# Tuning a nanobody against a DUF2007 protein

The target is a DUF2007 domain-containing protein from Carboxylicivirga.

Target sequence: MTDDNTKLVSVFNGSPMEVEMVCQILNDNGIEASMSNQLIGTIAPHHAIAGADVFVKESDKDKALEWVKEFNNSAKA

Starting nanobody, numbered sequentially along its chain: QVQLQESGGGLVQPGGSLRLSCAASGFPFEKYLMYWVRQAPEKGLEWVSTILPKPNPTYYKDSVKGRFTVSRDNAKNTLYLQMNSLKPEDAAQYYCAKHPGDEDEYYYPYEFGLYRGQGTQVTVSS

Folding the sequences together gives this model.
Amino acid sequence: MTDDNTKLVSVFNGSPMEVEMVCQILNDNGIEASMSNQLIGTIAPHHAIAGADVFVKESDKDKALEWVKEFNNSAKA
Amino acid sequence: QVQLQESGGGLVQPGGSLRLSCAASGFPFEKYLMYWVRQAPEKGLEWVSTILPKPNPTYYKDSVKGRFTVSRDNAKNTLYLQMNSLKPEDAAQYYCAKHPGDEDEYYYPYEFGLYRGQGTQVTVSS
């Protein structure tokens, strides 16, 4: 079976502006991340309109998702 | 009601500096993630910088790192952007923006403009 430590997974979908921000924040915190709506296509209903994704290595998925959750939660009043 | 009012823009030469301010009211400023975004003519909004609530980590678009510094004064409900070593490509209308409420954790809005001010113009003459 394949060794998938280099496999990329999407951890965030959003506008190009949001994706650029999230990608930069992840890189600044030691998680190698890249953005593209053209690098790896994902066919999922909630991604159909958003335009772009942030990709990380599968081994970094859980850490990256914690950062994404932090952004979602930091706007609560 | 939420209000954001940007100021401090102007005309500078390449290599110059400007300090932008954003006066905020109508929400608990210290609890919100705040952004600077910008828009050049006939272009979409571009993310510039983000500052999170306490302990206030900061993040920057790669092209402005080392030149721009975002900060906040929670006692004065004011967000700042210090812009140094300005380049012609930095010319734009600059907006401060508030992250929208956590009403849909699954889907983010397409644009950040729901809670942004009127903006302040930065012009860098060639």

Nothing here comes from a binding experiment: every structure and every outcome is a prediction.

## Step 1. Tyr32, Tyr106 and Phe112

Problem: How does the binder fare with phenylalanine in place of Tyr32 in CDR1, plus leucine in place of Tyr106 and tyrosine in place of Phe112 in CDR3?

Solution: It takes a predicted loss, so the starting sequence remains the working design. Tyr32 lay against target Ala75 and Ala77, and Phe112 against target Met17, Glu18 and Met21, while Tyr106 had no lasting contact. The variant cannot be placed reliably, and no single mutation can be blamed.

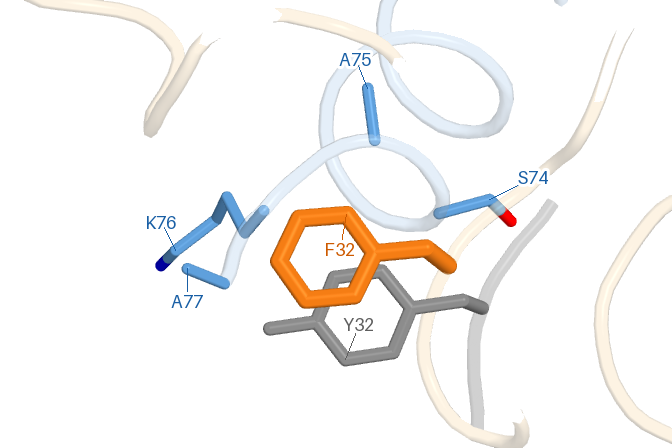
Phenylalanine (orange) in place of binder Tyr32 (gray), with target Ser74 to Ala77 in blue. The close-ups each come from a single predicted structure, whose polar contacts are dashed; the text counts only contacts that most of the models share.

## Step 2. Tyr32

Problem: What does histidine in place of the binder's Tyr32 do?

Solution: The prediction is about level, and tyrosine stays. The smaller, more polar ring keeps target Ala77 but lets go of Ala75. The binder shifts, bringing its Leu33, Tyr110 and Leu114 against target Ser74, Asn13 and Met17 respectively, which may compensate.

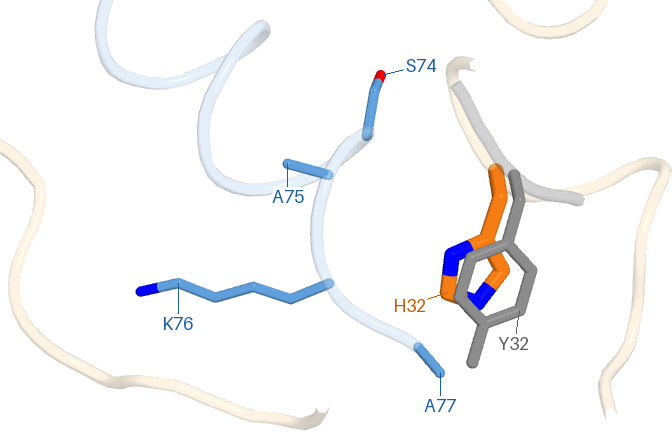
Histidine in place of binder Tyr32, beside target Ser74 to Ala77.

## Step 3. Tyr106

Problem: Does asparagine in place of Tyr106, in the binder's CDR3, make a difference?

Solution: Hardly any is predicted, and the mutation is set aside. The tyrosine had no consistent partner, and the small amide only grazes target Asn72. Although the binder shifts and its Tyr32 leaves target Ala77, position 106 seems to contribute little.

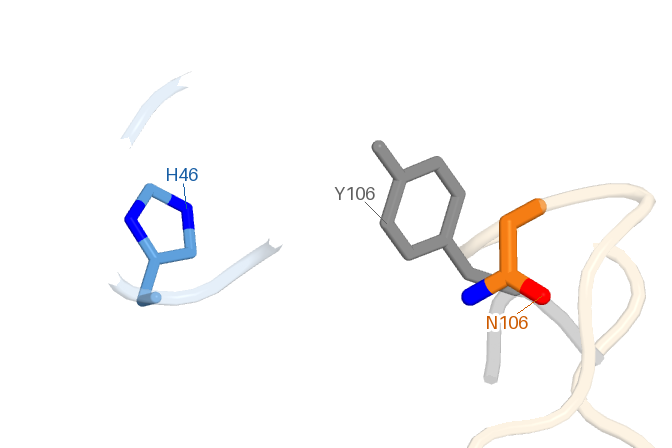
Asparagine in place of binder Tyr106, with target His46.

## Step 4. Pro100

Problem: What follows from alanine in place of Pro100 in the binder's CDR3?

Solution: A predicted loss follows, so proline is kept. It only brushed target Ala75, yet the alanine variant has no dependable pose. Contacts do not explain this; proline restricts the backbone and may help to shape the loop.

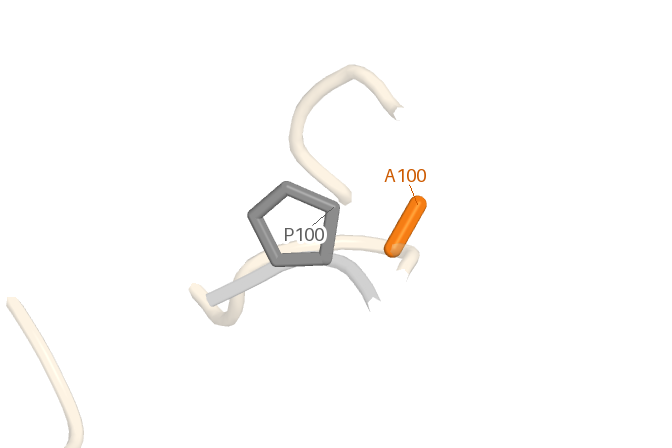
Alanine in place of binder Pro100, overlaid on the earlier pose, with no target residue near enough to draw.

## Step 5. Pro53

Problem: How does valine in place of Pro53, in the binder's CDR2, compare?

Solution: The two come out roughly even, leaving the working design as it is. Both residues rest against target Ser74. They are nonpolar and similar in size, which may be all this contact requires.

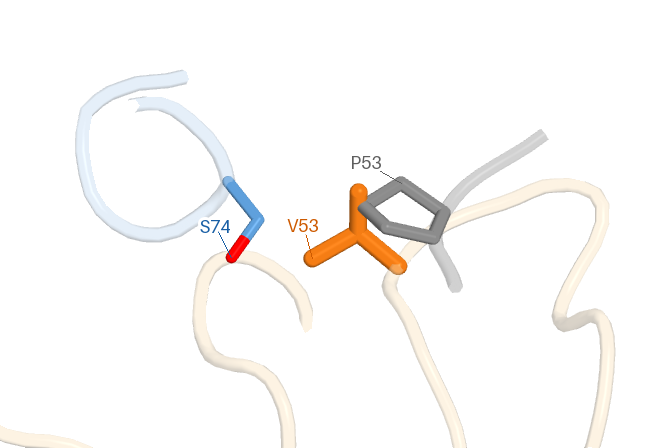
Valine in place of binder Pro53, next to target Ser74.

## Step 6. Tyr108

Problem: What is the effect of tryptophan in place of Tyr108 in the binder's CDR3?

Solution: Neither gain nor loss is predicted, and tyrosine remains. Tyr108 made no persistent contact, and in a shifted pose the larger ring merely skims target Glu18. Extra aromatic surface probably offers little unless it can be buried.

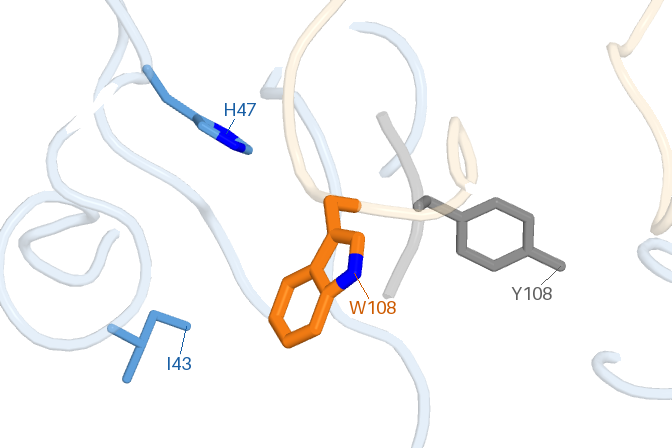
Tryptophan in place of binder Tyr108, with target Ile43 and His47 and the old binder overlaid on the new pose.

## Step 7. Tyr35, His99 and Tyr106

Problem: What if the binder has arginine in place of Tyr35 in CDR1, with alanine in place of His99 and phenylalanine in place of Tyr106 in CDR3?

Solution: The set gives a predicted loss and is dropped. Tyr35 touched target Met21 and His99 touched target Ala75, while Tyr106 had no regular partner. No trustworthy pose emerges for the variant. A charge beside methionine or the missing histidine ring could be costly, but the effects cannot be separated.

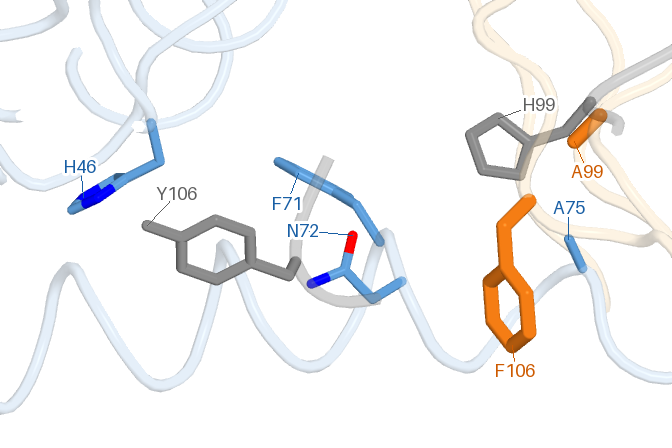
Phenylalanine in place of binder Tyr106 and alanine in place of His99, overlaid on the earlier pose with target His46, Phe71, Asn72 and Ala75.

## Step 8. Lys31, Leu52 and Tyr59

Problem: How does the binder respond to arginine in place of Lys31 in CDR1, plus aspartate in place of Leu52 and threonine in place of Tyr59 in CDR2?

Solution: With a predicted loss, so none is adopted. Lys31 lightly touched target Ser74, Lys76 and Ala77, and Leu52 had no stable contact. Tyr59 lay against target Ile25 and Asp28 and hydrogen-bonded to Asn29. The variant's placement is uncertain, but threonine may be too short to do the same, and aspartate may be ill-suited to the nonpolar surface nearby.

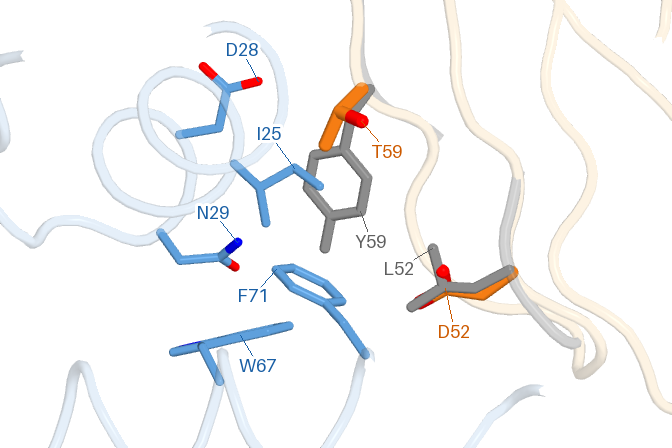
Threonine in place of binder Tyr59 and aspartate in place of Leu52, overlaid on the earlier pose with target Ile25, Asp28, Asn29, Trp67 and Phe71.

## Step 9. Tyr32, Tyr59 and Tyr108

Problem: What comes of asparagine in place of Tyr32, arginine in place of Tyr59 and glutamate in place of Tyr108, one in each binder CDR?

Solution: The outcome is a predicted loss, and the tyrosines stay. Tyr32 met target Ala75 and Ala77, Tyr59 met target Ile25, Asp28 and Asn29, and Tyr108 was largely free. Removing the contacting rings is a plausible cause, though the variant yields no clear pose to check this against.

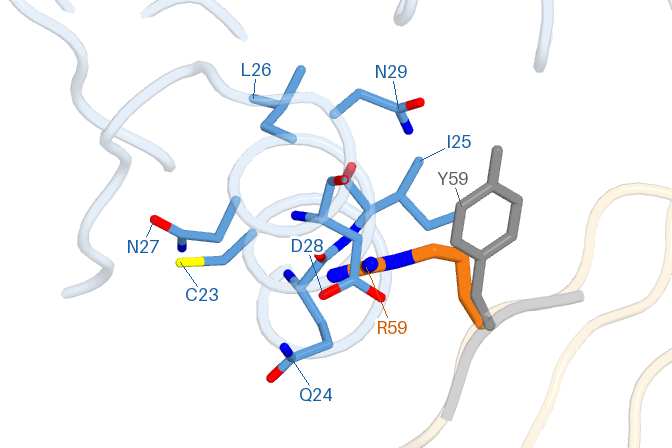
Arginine in place of binder Tyr59, overlaid on the earlier pose with target Cys23 to Asn29.

## Step 10. Leu52

Problem: What does phenylalanine in place of Leu52 do in the binder's CDR2?

Solution: It brings a predicted gain, and Phe52 joins the working design. Where leucine made no lasting contact, the ring settles against target Ile25 and Phe71. Binder His99 now reaches Phe71 too. The longer, flat side chain probably fills a hydrophobic gap between target helices that leucine left open.

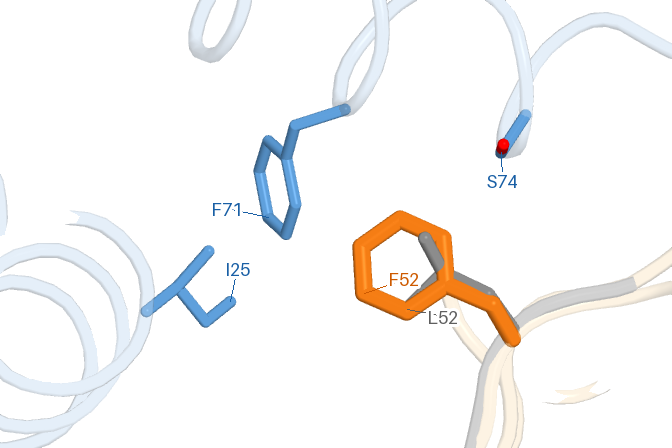
Phenylalanine in place of binder Leu52, with target Ile25, Phe71 and Ser74.

## Step 11. Phe52, Tyr59 and Tyr108

Problem: Where does the binder stand with alanine in place of Phe52, tryptophan in place of Tyr59 and phenylalanine in place of Tyr108?

Solution: It suffers a large predicted loss, and the set is discarded. No reliable pose is found. Alanine presumably cannot reach target Ile25 and Phe71 as Phe52 did, and tryptophan lacks the hydroxyl of Tyr59, the partner of target Asn29. Tyr108 had no firm contact. Each mutation's share is unknown.

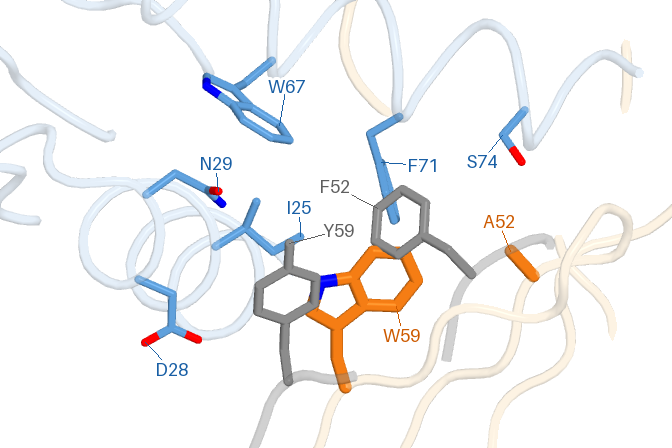
Tryptophan in place of binder Tyr59 and alanine in place of Phe52, with target Ile25, Asp28, Asn29, Trp67, Phe71 and Ser74.

## Step 12. Tyr59

Problem: What happens with methionine in place of the binder's Tyr59, as the only mutation?

Solution: The predicted loss is large, so tyrosine is retained. It combined packing against target Ile25 and Asp28 with a hydrogen bond to Asn29, whereas the methionine variant finds no convincing position. A flexible thioether probably replaces neither the flat ring nor its hydroxyl.

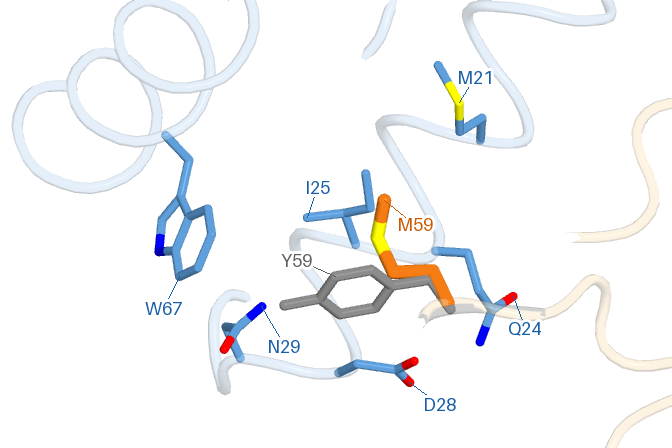
Methionine in place of binder Tyr59, overlaid on the earlier pose with target residues including Ile25, Asp28 and Asn29.

## Step 13. Pro100

Problem: How does isoleucine in place of the binder's Pro100 fare?

Solution: This is a predicted loss, and proline stays. Its faint touch on target Ala75 gives way to no regular contact, which seems too little to explain the result. Since both alanine and isoleucine fall short, proline's backbone constraint is a likelier reason than size.

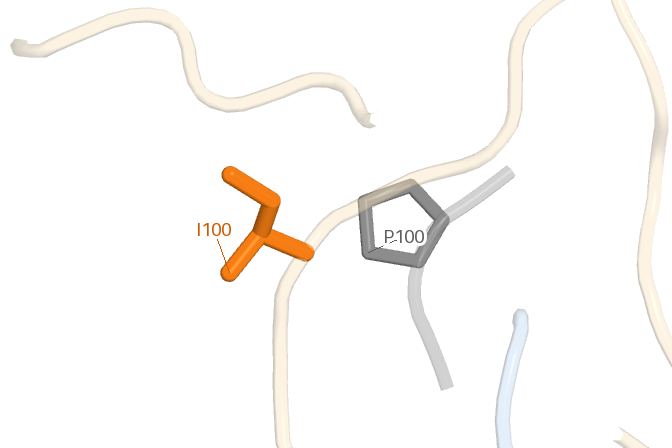
Isoleucine in place of binder Pro100, with no target residue close enough to show.

## Step 14. Tyr59

Problem: What does tryptophan in place of the binder's Tyr59 do by itself?

Solution: A predicted loss results, and the working design is unchanged. Tyrosine's contacts with target Ile25, Asp28 and Asn29 give way to an unresolved pose. An aromatic ring alone is apparently insufficient: the indole is bulkier and offers its hydrogen bond from a different position.

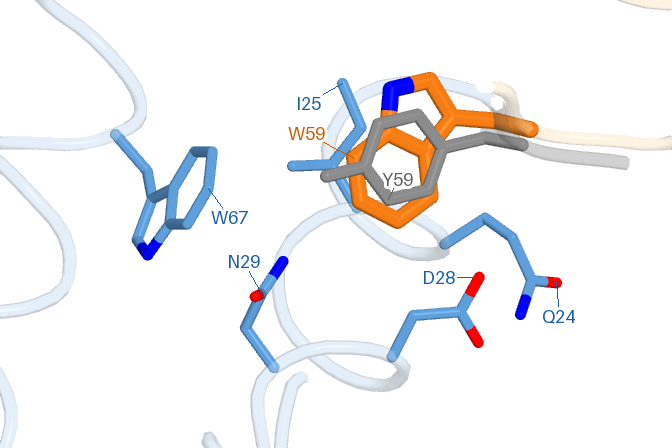
Tryptophan in place of binder Tyr59, with target Gln24, Ile25, Asp28, Asn29 and Trp67.

## Step 15. Tyr32

Problem: What changes with leucine in place of Tyr32 in the binder's CDR1?

Solution: There is a large predicted gain, and Leu32 is carried forward. In the working design, Tyr32 by now only grazed target Ser74 and Ala75; leucine sits against Lys76 and Ala77. The binder shifts, its His99 leaves target Phe71, and its Leu33 forms a backbone-to-backbone hydrogen bond with target Ser74. The compact, branched side chain may let the main chains approach closely enough to pair.

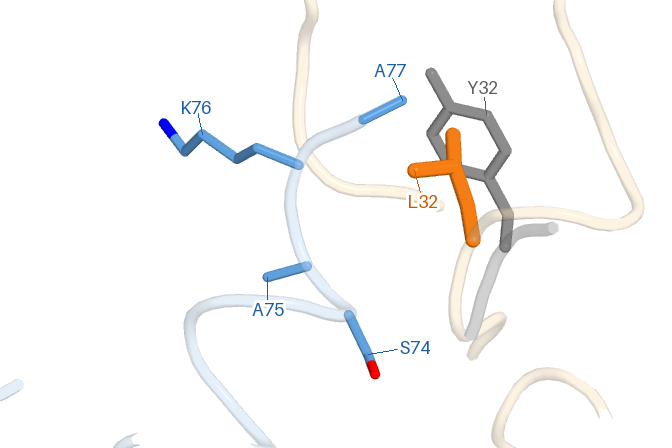
Leucine in place of binder Tyr32, beside target Ser74 to Ala77.

## Step 16. Leu114

Problem: Does isoleucine in place of Leu114, in the binder's CDR3, alter the prediction?

Solution: It stays much the same, and leucine is kept. Either isomer presses against target Met17, suggesting that this nonpolar contact tolerates different branching. Binder His99 picks up a hydrogen bond to target Glu18 without evident overall benefit.

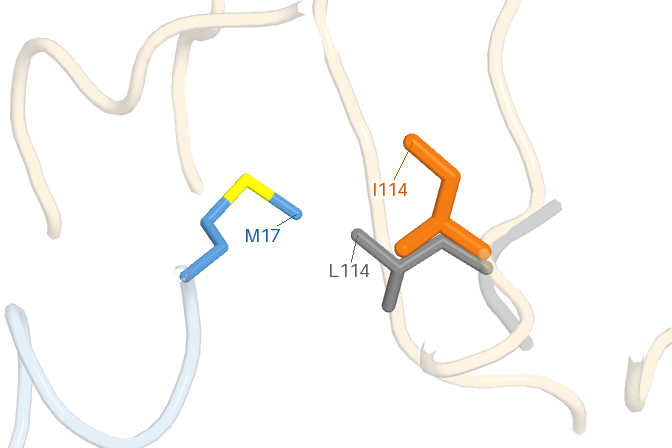
Isoleucine in place of binder Leu114, next to target Met17.

## Step 17. Leu32

Problem: How does tryptophan in place of the binder's Leu32 compare?

Solution: It shows a predicted loss, so leucine remains. Tryptophan keeps target Ala77 but trades Lys76 for Ala75, and the pose moves, with binder Lys65 now leaning on target Gln24. The bulky ring may seat CDR1 less comfortably at the target's C-terminal end.

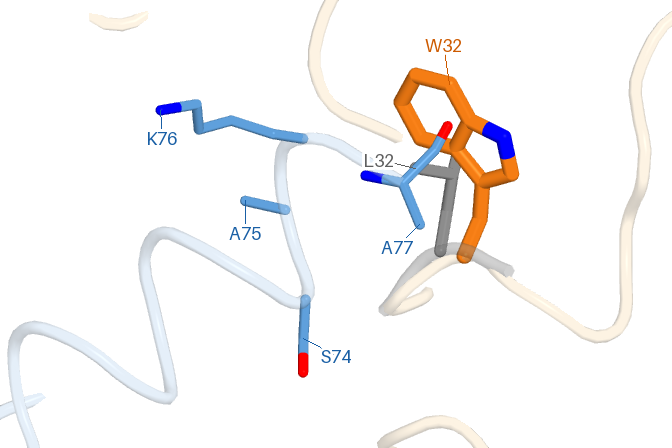
Tryptophan in place of binder Leu32, beside target Ser74 to Ala77.

## Step 18. Tyr59

Problem: What is the effect of isoleucine in place of the binder's Tyr59?

Solution: A large predicted loss keeps tyrosine in the working design. Isoleucine still meets target Ile25 and adds Gln24, but gives up the Asp28 contact and the hydrogen bond to Asn29. As with methionine, nonpolar packing seems a poor substitute for tyrosine's reach and polar tip.

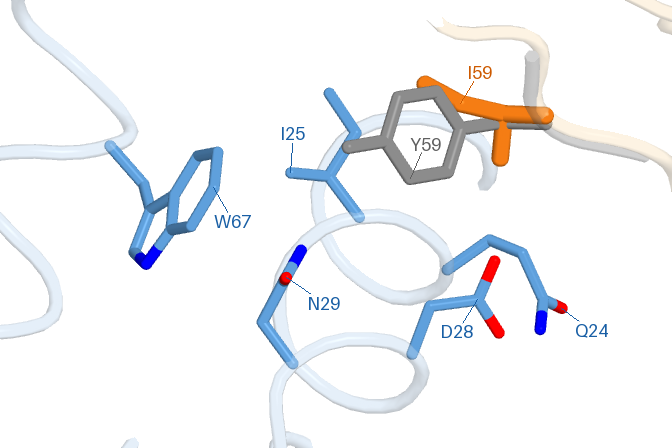
Isoleucine in place of binder Tyr59, with target Gln24, Ile25, Asp28, Asn29 and Trp67.

## Step 19. His99, Pro109 and Phe112

Problem: What if the binder's CDR3 takes tyrosine in place of His99, glycine in place of Pro109 and tyrosine in place of Phe112?

Solution: Together they give a predicted gain, and all are adopted. His99 rested on target Ala75; Tyr99 keeps that contact, adds Phe71 and Glu18, and hydrogen-bonds to Glu18. Binder Tyr35 also reaches target Met17. Position 109 has no settled contact before or after, and Tyr112 gives up the light touch of Phe112 on target Ser15 and Met17. The contacts point toward Tyr99, but it is not tested alone, and a more flexible loop could also matter.

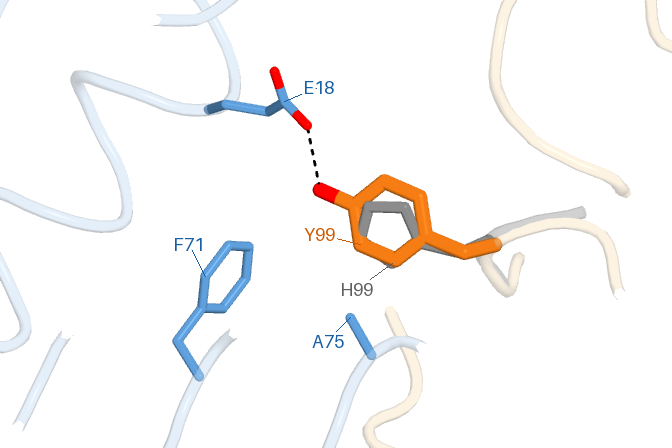
Tyrosine in place of binder His99, with target Glu18, Phe71 and Ala75.

## The resulting design

The best design overall carries Leu32, Phe52, Tyr99, Gly109 and Tyr112. It represents a large predicted gain over the start, with moderate confidence in the modelled interface.

Final sequence: QVQLQESGGGLVQPGGSLRLSCAASGFPFEKLLMYWVRQAPEKGLEWVSTIFPKPNPTYYKDSVKGRFTVSRDNAKNTLYLQMNSLKPEDAAQYYCAKYPGDEDEYYYGYEYGLYRGQGTQVTVSS

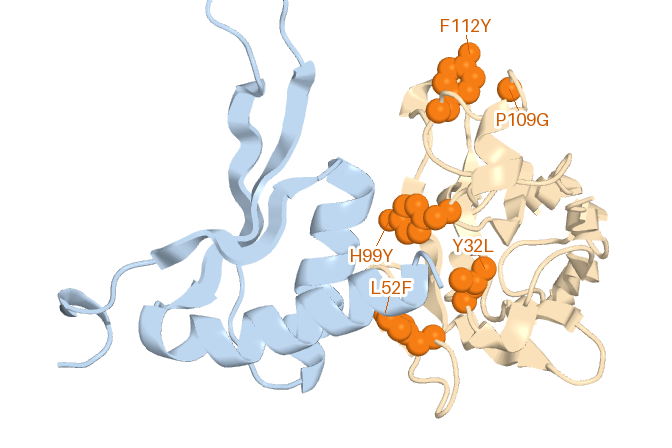
The whole final complex, with the target pale blue, the binder pale orange and side chains that differ from the start as orange spheres.

## What this target wants from a binder

In the binder's CDR2, the predictions favor phenylalanine at 52, covering target Ile25 and Phe71, and tyrosine at 59, lying along target Ile25 and Asp28 and bonding to Asn29. In CDR1 they favor compact, nonpolar leucine at 32 against target Lys76 and Ala77, with the backbone of binder Leu33 paired to target Ser74. In CDR3 they favor proline at 100 and, at least alongside Gly109 and Tyr112, tyrosine at 99, spanning target Glu18, Phe71 and Ala75.

Around these, binder Tyr35, Trp47, Thr50 and Leu114 cover the nonpolar patch of target Met17 and Met21. Binder framework residues Lys61 and Lys65 form salt bridges with target Glu20 and Asp28 respectively, and binder Asp62 and Lys65 hydrogen-bond to target Gln24. Of these supporting positions, only 114 is varied alone, and it accepts isoleucine.

The predictions argue against replacing binder Tyr59, even with another aromatic or hydrophobic residue, against giving up Pro100, and against a bulky ring at 32. Single mutations at 106 and 108, which scarcely engage the target, make little predicted difference.